User: How does a small helical binder cover a protein surface where greasy side chains lie among charged ones, much of it on beta strands? The target is an exosome protein from Candidatus Woesearchaeota, and the binder is a 65-residue minibinder.

Target sequence: MRDVHSVTIRVFAKPEEDASKILEGLKALIPFDLEEEKVKIEVDRALGFNERVIQVFTVRLKKASHTNAFLKFLKEKLGRKQCELLYAQKESRFDEDEFAFFIRALKPAWIEKRNLVLTDSGNCYHIRLQLAAYPRKKEVAMERVKKLFKFDNSRS

Starting binder: MLYKYLKKFNLNEEEKKKFEEELKKFEKFLKRAFGISSEKFRKAFNRKDDFEYDLFEEFFEDFKK

A model of the two together, with the target as the first chain:
């Protein structure tokens, strides 16, 4: 049984940043060998104001084994308190049009210390979960979010 | 377009024209790289949780410099 259809992880690198460290951080978010599993890292370049080049790195996980491994790793790195925070914020993180759930992980903390810290800052790894809600209703999507992030709901 | 950002930056007429030119470049990039329609592009600026919104802020971070 699947809680998500896919996971998309994106991050941009500013010209003054170390893009190789950011890319290594992206790989470190994925708990398996991307090359062995034939998962590509997409690279795009945006040419901005004053010829400012911003690189965008994207990983897309669609296979059930990949999304399950990622979600297990994500929850482990977040820990109980941050998972409960995500659950408490579920309404604001949910996109009703696309049935997606958004998580931002602070970029410097992950790059420098492998510390997975939730943030509201745009200086982050963007994690997008495409929720598996059938039928396609908000309450079904919220049950998926509950299963994912209400980390210790067996206390009854 | 993006009236809130024009007001936020307190731009003169020359700066507004330049901002609008760069915004068109950014929209063209999003369409080319991510297949985002003009309608979806306009919607993206109404959501702070979207990657495209964060990329926009980064793309225009130094606009007034």
């Amino acid at each position: 049984m699947r809680d998500v259809h896919s996971v998309t992880i994106r991050v941009f690198a500013k010209p003054e940043e170390d893009a190789s460290k950011i890319l290594e951080g992206l790989k470190a978010l994925i708990p398996f060998d991307l090359e062995e599993e034939k998962v590509k890292i997409e690279v795009d370049r945006a040419l901005g104001f004053n010829e400012r080049v911003i690189q965008v790195f994207t990983v897309r996980l669609k296979k059930a084994s990949h999304t399950n491994a990622f979600l297990k790793f994500l929850k482990e790195k977040l820990g109980r308190k941050q998972c409960e925070l995500l659950y408490a914020q579920k309404e604001s993180r949910f996109d009703e049009d696309e049935f997606a759930f958004f998580i931002r992980a602070l970029k410097p903390a992950w790059i420098e210390k492998r510390n997975l810290v939730l943030t509201d800052s745009g200086n982050c790894y963007h994690i997008r979960l495409q929720l598996a809600a059938y039928p396609r209703k908000k309450e079904v999507a919220m049950e998926r979010v509950k299963k994912l992030f209400k980390f210790d709901n067996s206390r009854s | 377009m993006l009236y809130k950002y024009l007001k936020k930056f307190n731009l003169n007429e020359e700066e507004k024209k330049k901002f609008e030119e760069e915004l068109k470049k950014f929209e063209k990039f999003l369409k080319r790289a991510f297949g985002i329609s003009s309608e979806k592009f306009r919607k993206a600026f109404n959501r702070k949780d979207d990657f495209e919104y964060d990329l926009f802020e980064e793309f225009f971070e130094d606009f007034k410099k």

Expert: It has to bury nonpolar surface while finding partners for the polar groups it takes out of water. Every structure and binding outcome here is computed, not measured. Each variant is compared with the parent sequence, meaning the best design so far.

User: The binder's Asp49 sits in a loop and only grazes target Ser92, Arg93, Phe102 and Arg104. Does D49N make it a weaker binder?

Expert: Not weaker; it is predicted to be far stronger, and D49N enters the parent sequence. Asn49 hydrogen bonds to the backbone of target Ser92, rests against Phe102, and makes backbone hydrogen bonds with Arg104 and His126. Binder Arg47 gains a salt bridge to target Asp97, while binder Asp54 loses contact with target His126. Unlike a carboxylate, an amide can donate hydrogen bonds, which probably helps seat the loop.

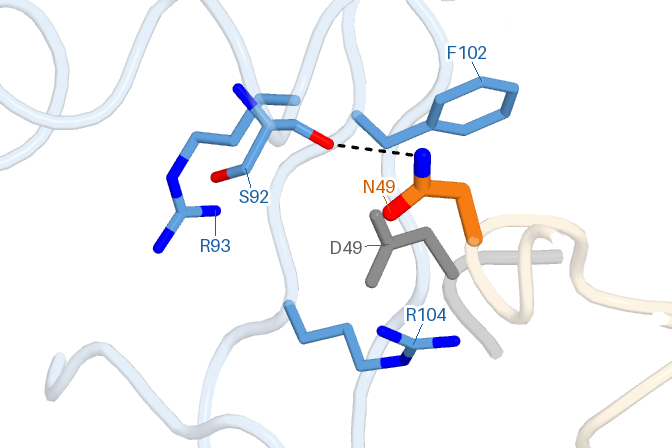
D49N beside target Ser92, Arg93, Phe102 and Arg104, with the old side chain gray, the new one orange and target residues blue. Here and below, any dashes link polar atoms that lie close in one sampled model; the description keeps to bonds found in a majority of the models.

User: Phe59, in binder helix 4, lies against target Ala46, Leu47 and Gly48. Does F59M improve binding over the parent sequence?

Expert: Yes, predicted binding improves, and the mutation is kept. Met59 still touches target Ala46 and Leu47, though no longer Gly48. A flexible nonpolar chain may fit this strand more comfortably than a rigid ring.

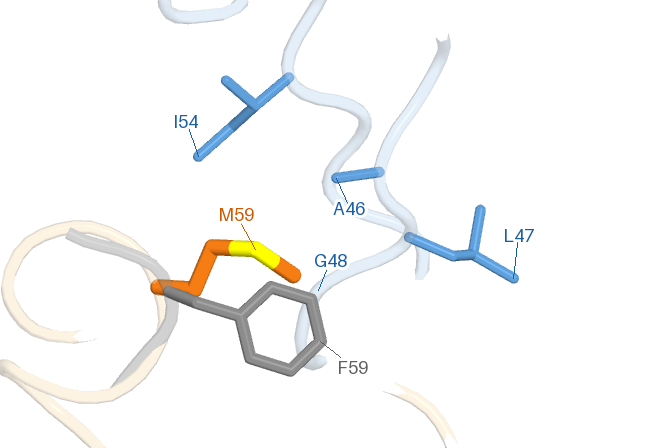
F59M with target Ala46, Leu47, Gly48 and Ile54.

User: Ala44, in binder helix 3, has no lasting contact with the target. Would A44L be a step backward?

Expert: No, it is a predicted step forward, and it joins the parent sequence. Leu44 makes no lasting contact either, but binder Arg47 gains a salt bridge to target Glu98, binder Met59 trades target Leu47 for Ile54, and binder Asp50 leaves target Asp95 and Phe102. The benefit is presumably indirect, perhaps through the binder's own packing.

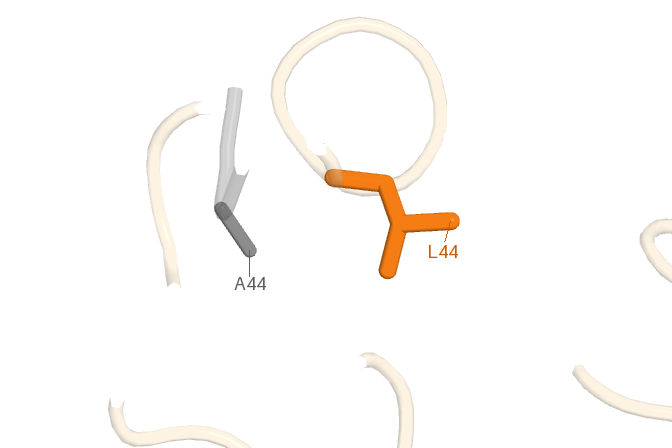
A44L, with no target residue close enough to be drawn.

User: Glu22, in binder helix 2, leans on target Phe49. Does E22Q weaken binding?

Expert: It is not weaker in the predictions, just about equivalent, so Glu22 stays. Gln22 keeps the contact with target Phe49 and adds a hydrogen bond to the backbone of target Leu47. That bond may only repay the cost of giving up bonds to water.

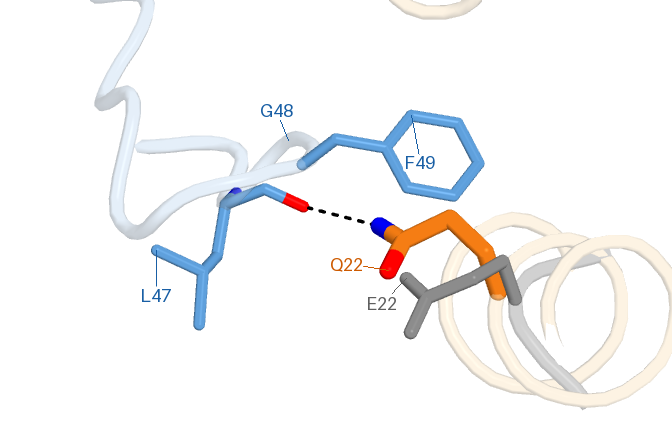
E22Q with target Leu47, Gly48 and Phe49.

User: In the parent sequence, Asp62 of helix 4 just brushes target Phe49. Does the D62G variant bind better?

Expert: No, computed binding is on a par, and Asp62 is retained. Gly62 brushes the same target ring, suggesting that this side chain contributes little here.

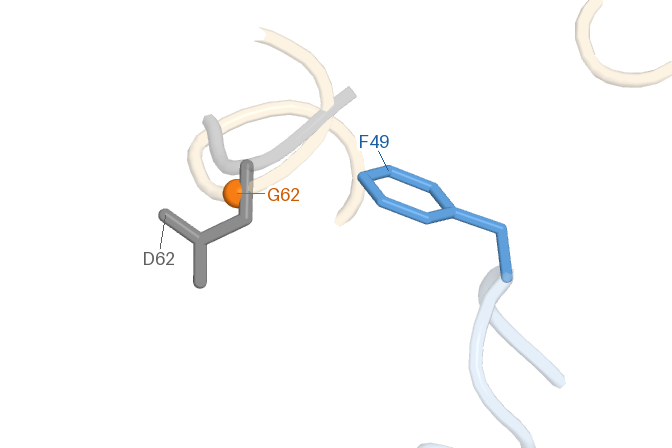
D62G beside target Phe49.

User: Glu52, in binder helix 4, forms a salt bridge with target Arg10. Would E52I set the binder back?

Expert: Yes, predicted binding worsens greatly, so Glu52 stays. Ile52 has no steady contact with the target, and binder Phe34 also comes away from target Val56. A hydrocarbon cannot pair with arginine's charge, so the lost salt bridge is the likely cause.

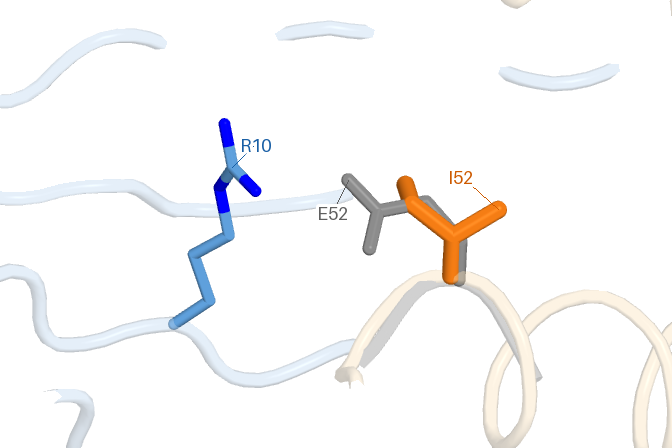
E52I beside target Arg10.

User: Phe51, in binder helix 4, nestles among target Arg10, Val11, Phe12, Val56 and His126, and has a backbone hydrogen bond to that histidine. Is F51S a weaker binder?

Expert: Yes, it is predicted to be far weaker and is dropped. Ser51 hydrogen bonds to target Arg10 and touches His126, but the remaining packing disappears. Binder Asn49 loses its backbone bonds to target Arg104 and His126, and binder Glu52 loses its salt bridge, although binder Asp54 regains a bond to target His126. The ring probably acts as an anchor that also holds neighboring polar groups in register.

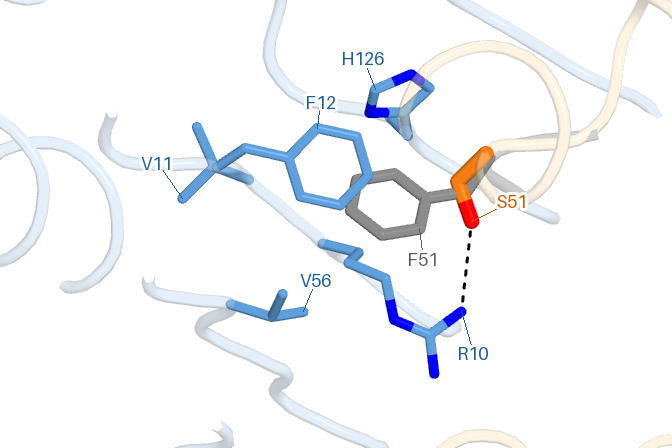
F51S with target Arg10, Val11, Phe12, Val56 and His126.

User: Tyr3, in binder helix 1, makes no consistent target contact. Does Y3E improve on the parent sequence?

Expert: No, modelled binding is about level, and Tyr3 remains. Glu3 does not engage the target either, which probably explains why the added charge matters so little.

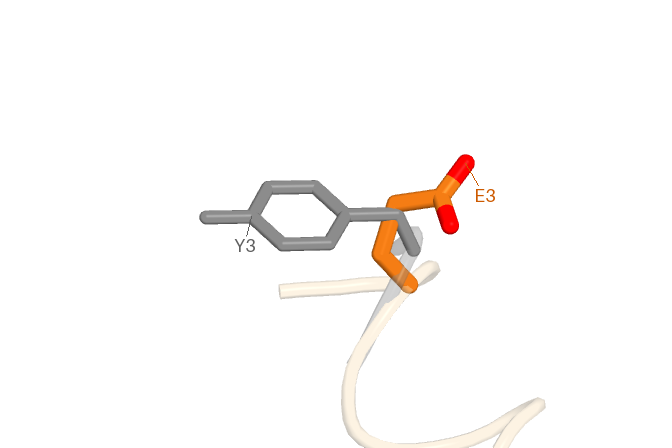
Y3E, with no target residue near enough to show.

User: Glu58, in binder helix 4, touches target Phe12 and Lys14 and pairs with Arg52, but sits near the like charge of target Glu16. Is E58V a step backward?

Expert: No, the prediction is more like standing still, so Glu58 stays. Val58 keeps the packing on target Phe12 and Lys14 while shedding both the salt bridge and the repulsion. Binder Glu61 now pairs with target Lys14 and Arg52, which may compensate.

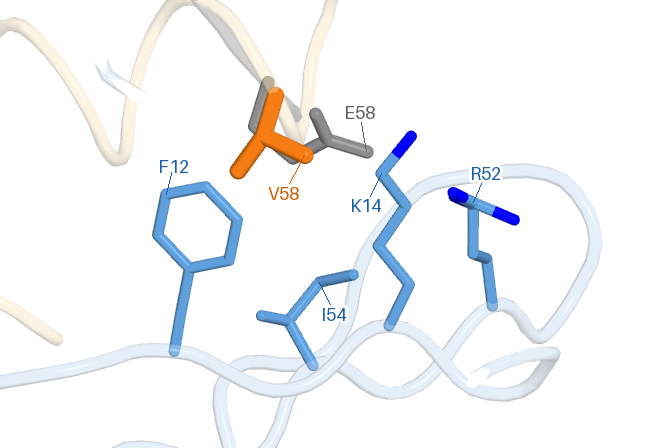
E58V with target Phe12, Lys14, Arg52 and Ile54.

User: Does replacing that same glutamate, with its packing and salt bridge, weaken the binder if the mutation is E58W?

Expert: Yes, expected binding is much weaker, and the parent sequence stands. Trp58 touches target Phe12, Lys14 and Asn123, but the bridge to target Arg52 goes without binder Glu61 stepping in, and binder Asp50 approaches the like charge of target Asp95. Since valine is tolerated, the trouble may be bulk combined with an unreplaced charge pair.

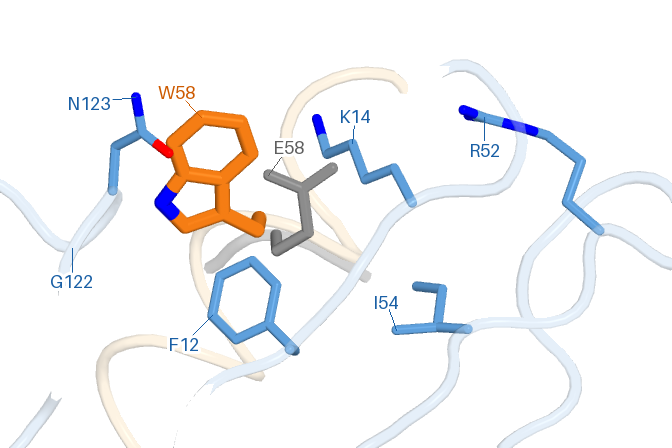
E58W with target Phe12, Lys14, Arg52, Ile54, Gly122 and Asn123.

User: Phe60, in binder helix 4, rests on target Phe49. Does F60D bind better than the parent sequence?

Expert: No, predicted binding declines, so Phe60 is kept. Asp60 still touches target Phe49, binder Phe19 now reaches that ring too, and binder Met59 meets target Gly48. Despite those additions, a carboxylate is probably a poor substitute for a nonpolar ring against an aromatic side chain.

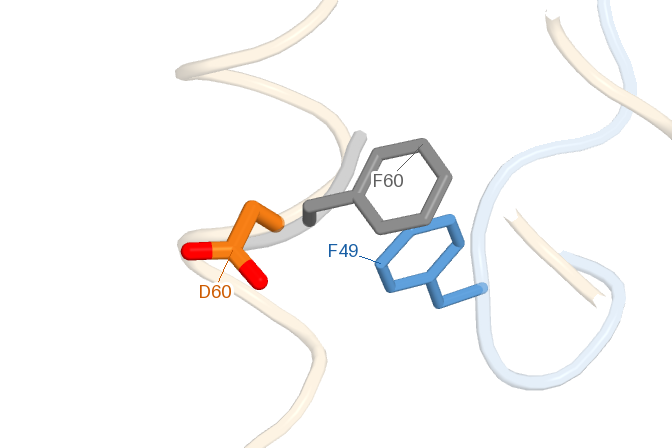
F60D beside target Phe49.

User: Phe29, in binder helix 2, lies across target Asp44, Arg45 and Ala46. Would F29L lose ground?

Expert: Yes, computed binding worsens, and the mutation is not kept. Leu29 reaches only target Ala46. It is still hydrophobic, but apparently cannot cover the strand as the broad, flat ring does.

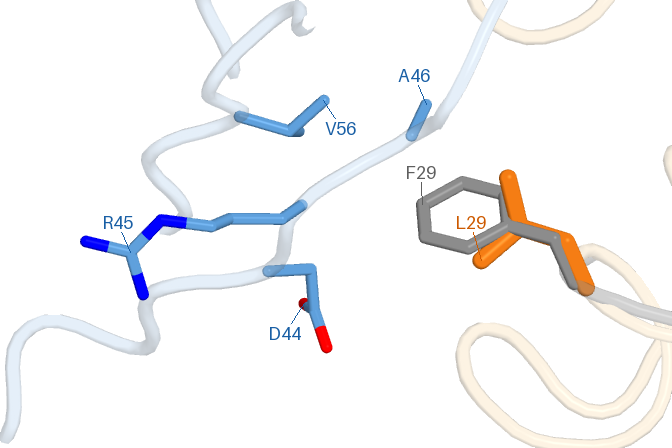
F29L with target Asp44, Arg45, Ala46 and Val56.

User: Back at binder Phe60, which contacts target Phe49, does F60Y give a weaker binder?

Expert: Yes, it is predicted to be weaker, so Phe60 stays again. Tyr60 has no stable target contact. Its hydroxyl may favor a different placement of the ring; together with the aspartate result, this suggests that added polarity suits the position poorly.

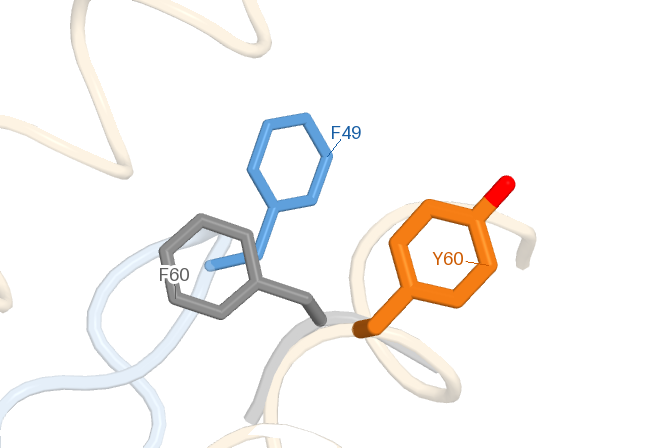
F60Y beside target Phe49.

User: The binder's loop residue Asp50 sits near target Glu98, another negative charge. Does D50N improve binding?

Expert: No, modelled binding declines, and Asp50 remains. Asn50 removes that repulsion and only skims target Phe102, Arg104 and His126. The contacts do not explain the loss.

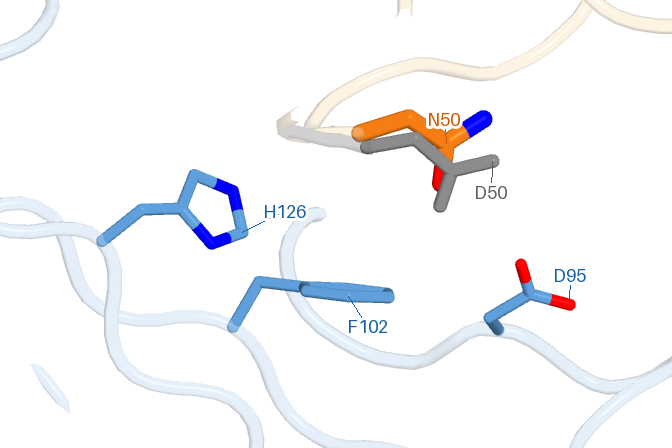
D50N with target Asp95, Phe102 and His126.

User: Would F29I, replacing the binder ring that spans target Asp44, Arg45 and Ala46, be a step backward?

Expert: Yes, a large one in the predictions, so Phe29 is retained. Like leucine, Ile29 touches only target Ala46, while binder Met59 picks up target Gly48. Lost coverage probably hurts both variants. Isoleucine's branching next to the backbone may also suit the helix less well, though the contacts do not establish why it fares worse.

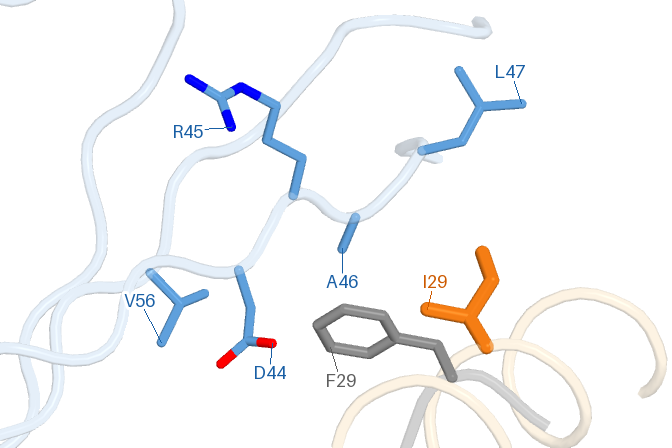
F29I with target Asp44, Arg45, Ala46, Leu47 and Val56.

User: Arg32, in binder helix 2, makes only glancing contact with target Asp44 and Arg45. Does R32I weaken binding?

Expert: No, predicted binding is roughly equivalent, and the parent sequence is unchanged. Ile32 has no persistent target contact, and the arginine seemingly has little to lose.

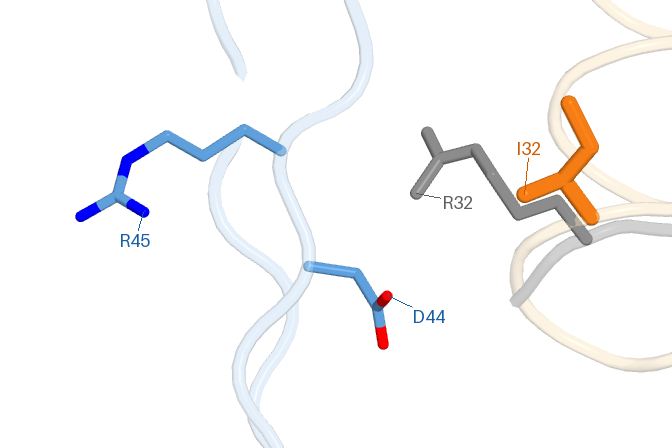
R32I with target Asp44 and Arg45.

User: Which design is best overall?

Expert: The one carrying D49N, F59M and A44L. It is predicted to bind far better than the starting design, and its interface is modelled with confidence.

Final binder: MLYKYLKKFNLNEEEKKKFEEELKKFEKFLKRAFGISSEKFRKLFNRKNDFEYDLFEEMFEDFKK

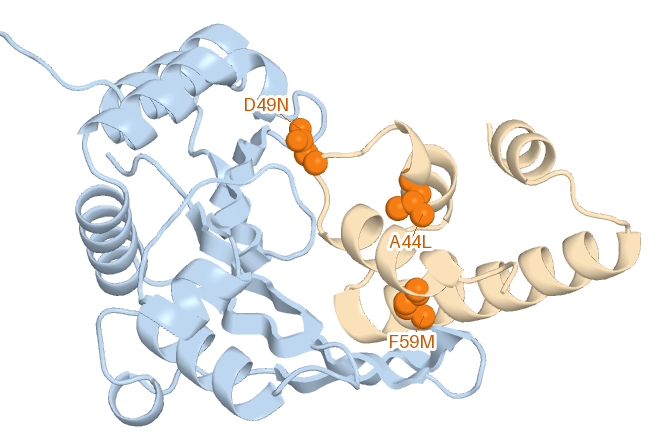
The whole final complex, with the target pale blue, the binder pale orange and the side chains changed by A44L, D49N and F59M as orange spheres.

User: What does this target want from a binder?

Expert: The predictions favor phenylalanine at three binder positions: Phe51 in the patch around target Phe12, Val56 and His126, Phe29 across target Asp44 to Ala46, and Phe60 against target Phe49. Rings are not preferred everywhere, since flexible methionine does better at binder position 59. Leucine is favored over alanine at binder position 44, apparently indirectly.

Among polar groups, they favor a neutral amide at binder position 49, bonding to the backbone of target Ser92, and an acid at binder position 52, paired with target Arg10. The model also pairs binder Arg47 with target Asp95, Asp97 and Glu98, and binder Asp54 with target Arg104, though no variant tests those positions.

On the binder, the predictions argue against serine at 51, branched aliphatic chains at 29, added polarity at 60, a hydrocarbon at 52 and bulky tryptophan at 58, where glutamate or valine serves. They also favor keeping Asp50 despite its like-charged neighbor. The mutations tried at binder positions 3, 22, 32 and 62 leave predicted binding about where it is.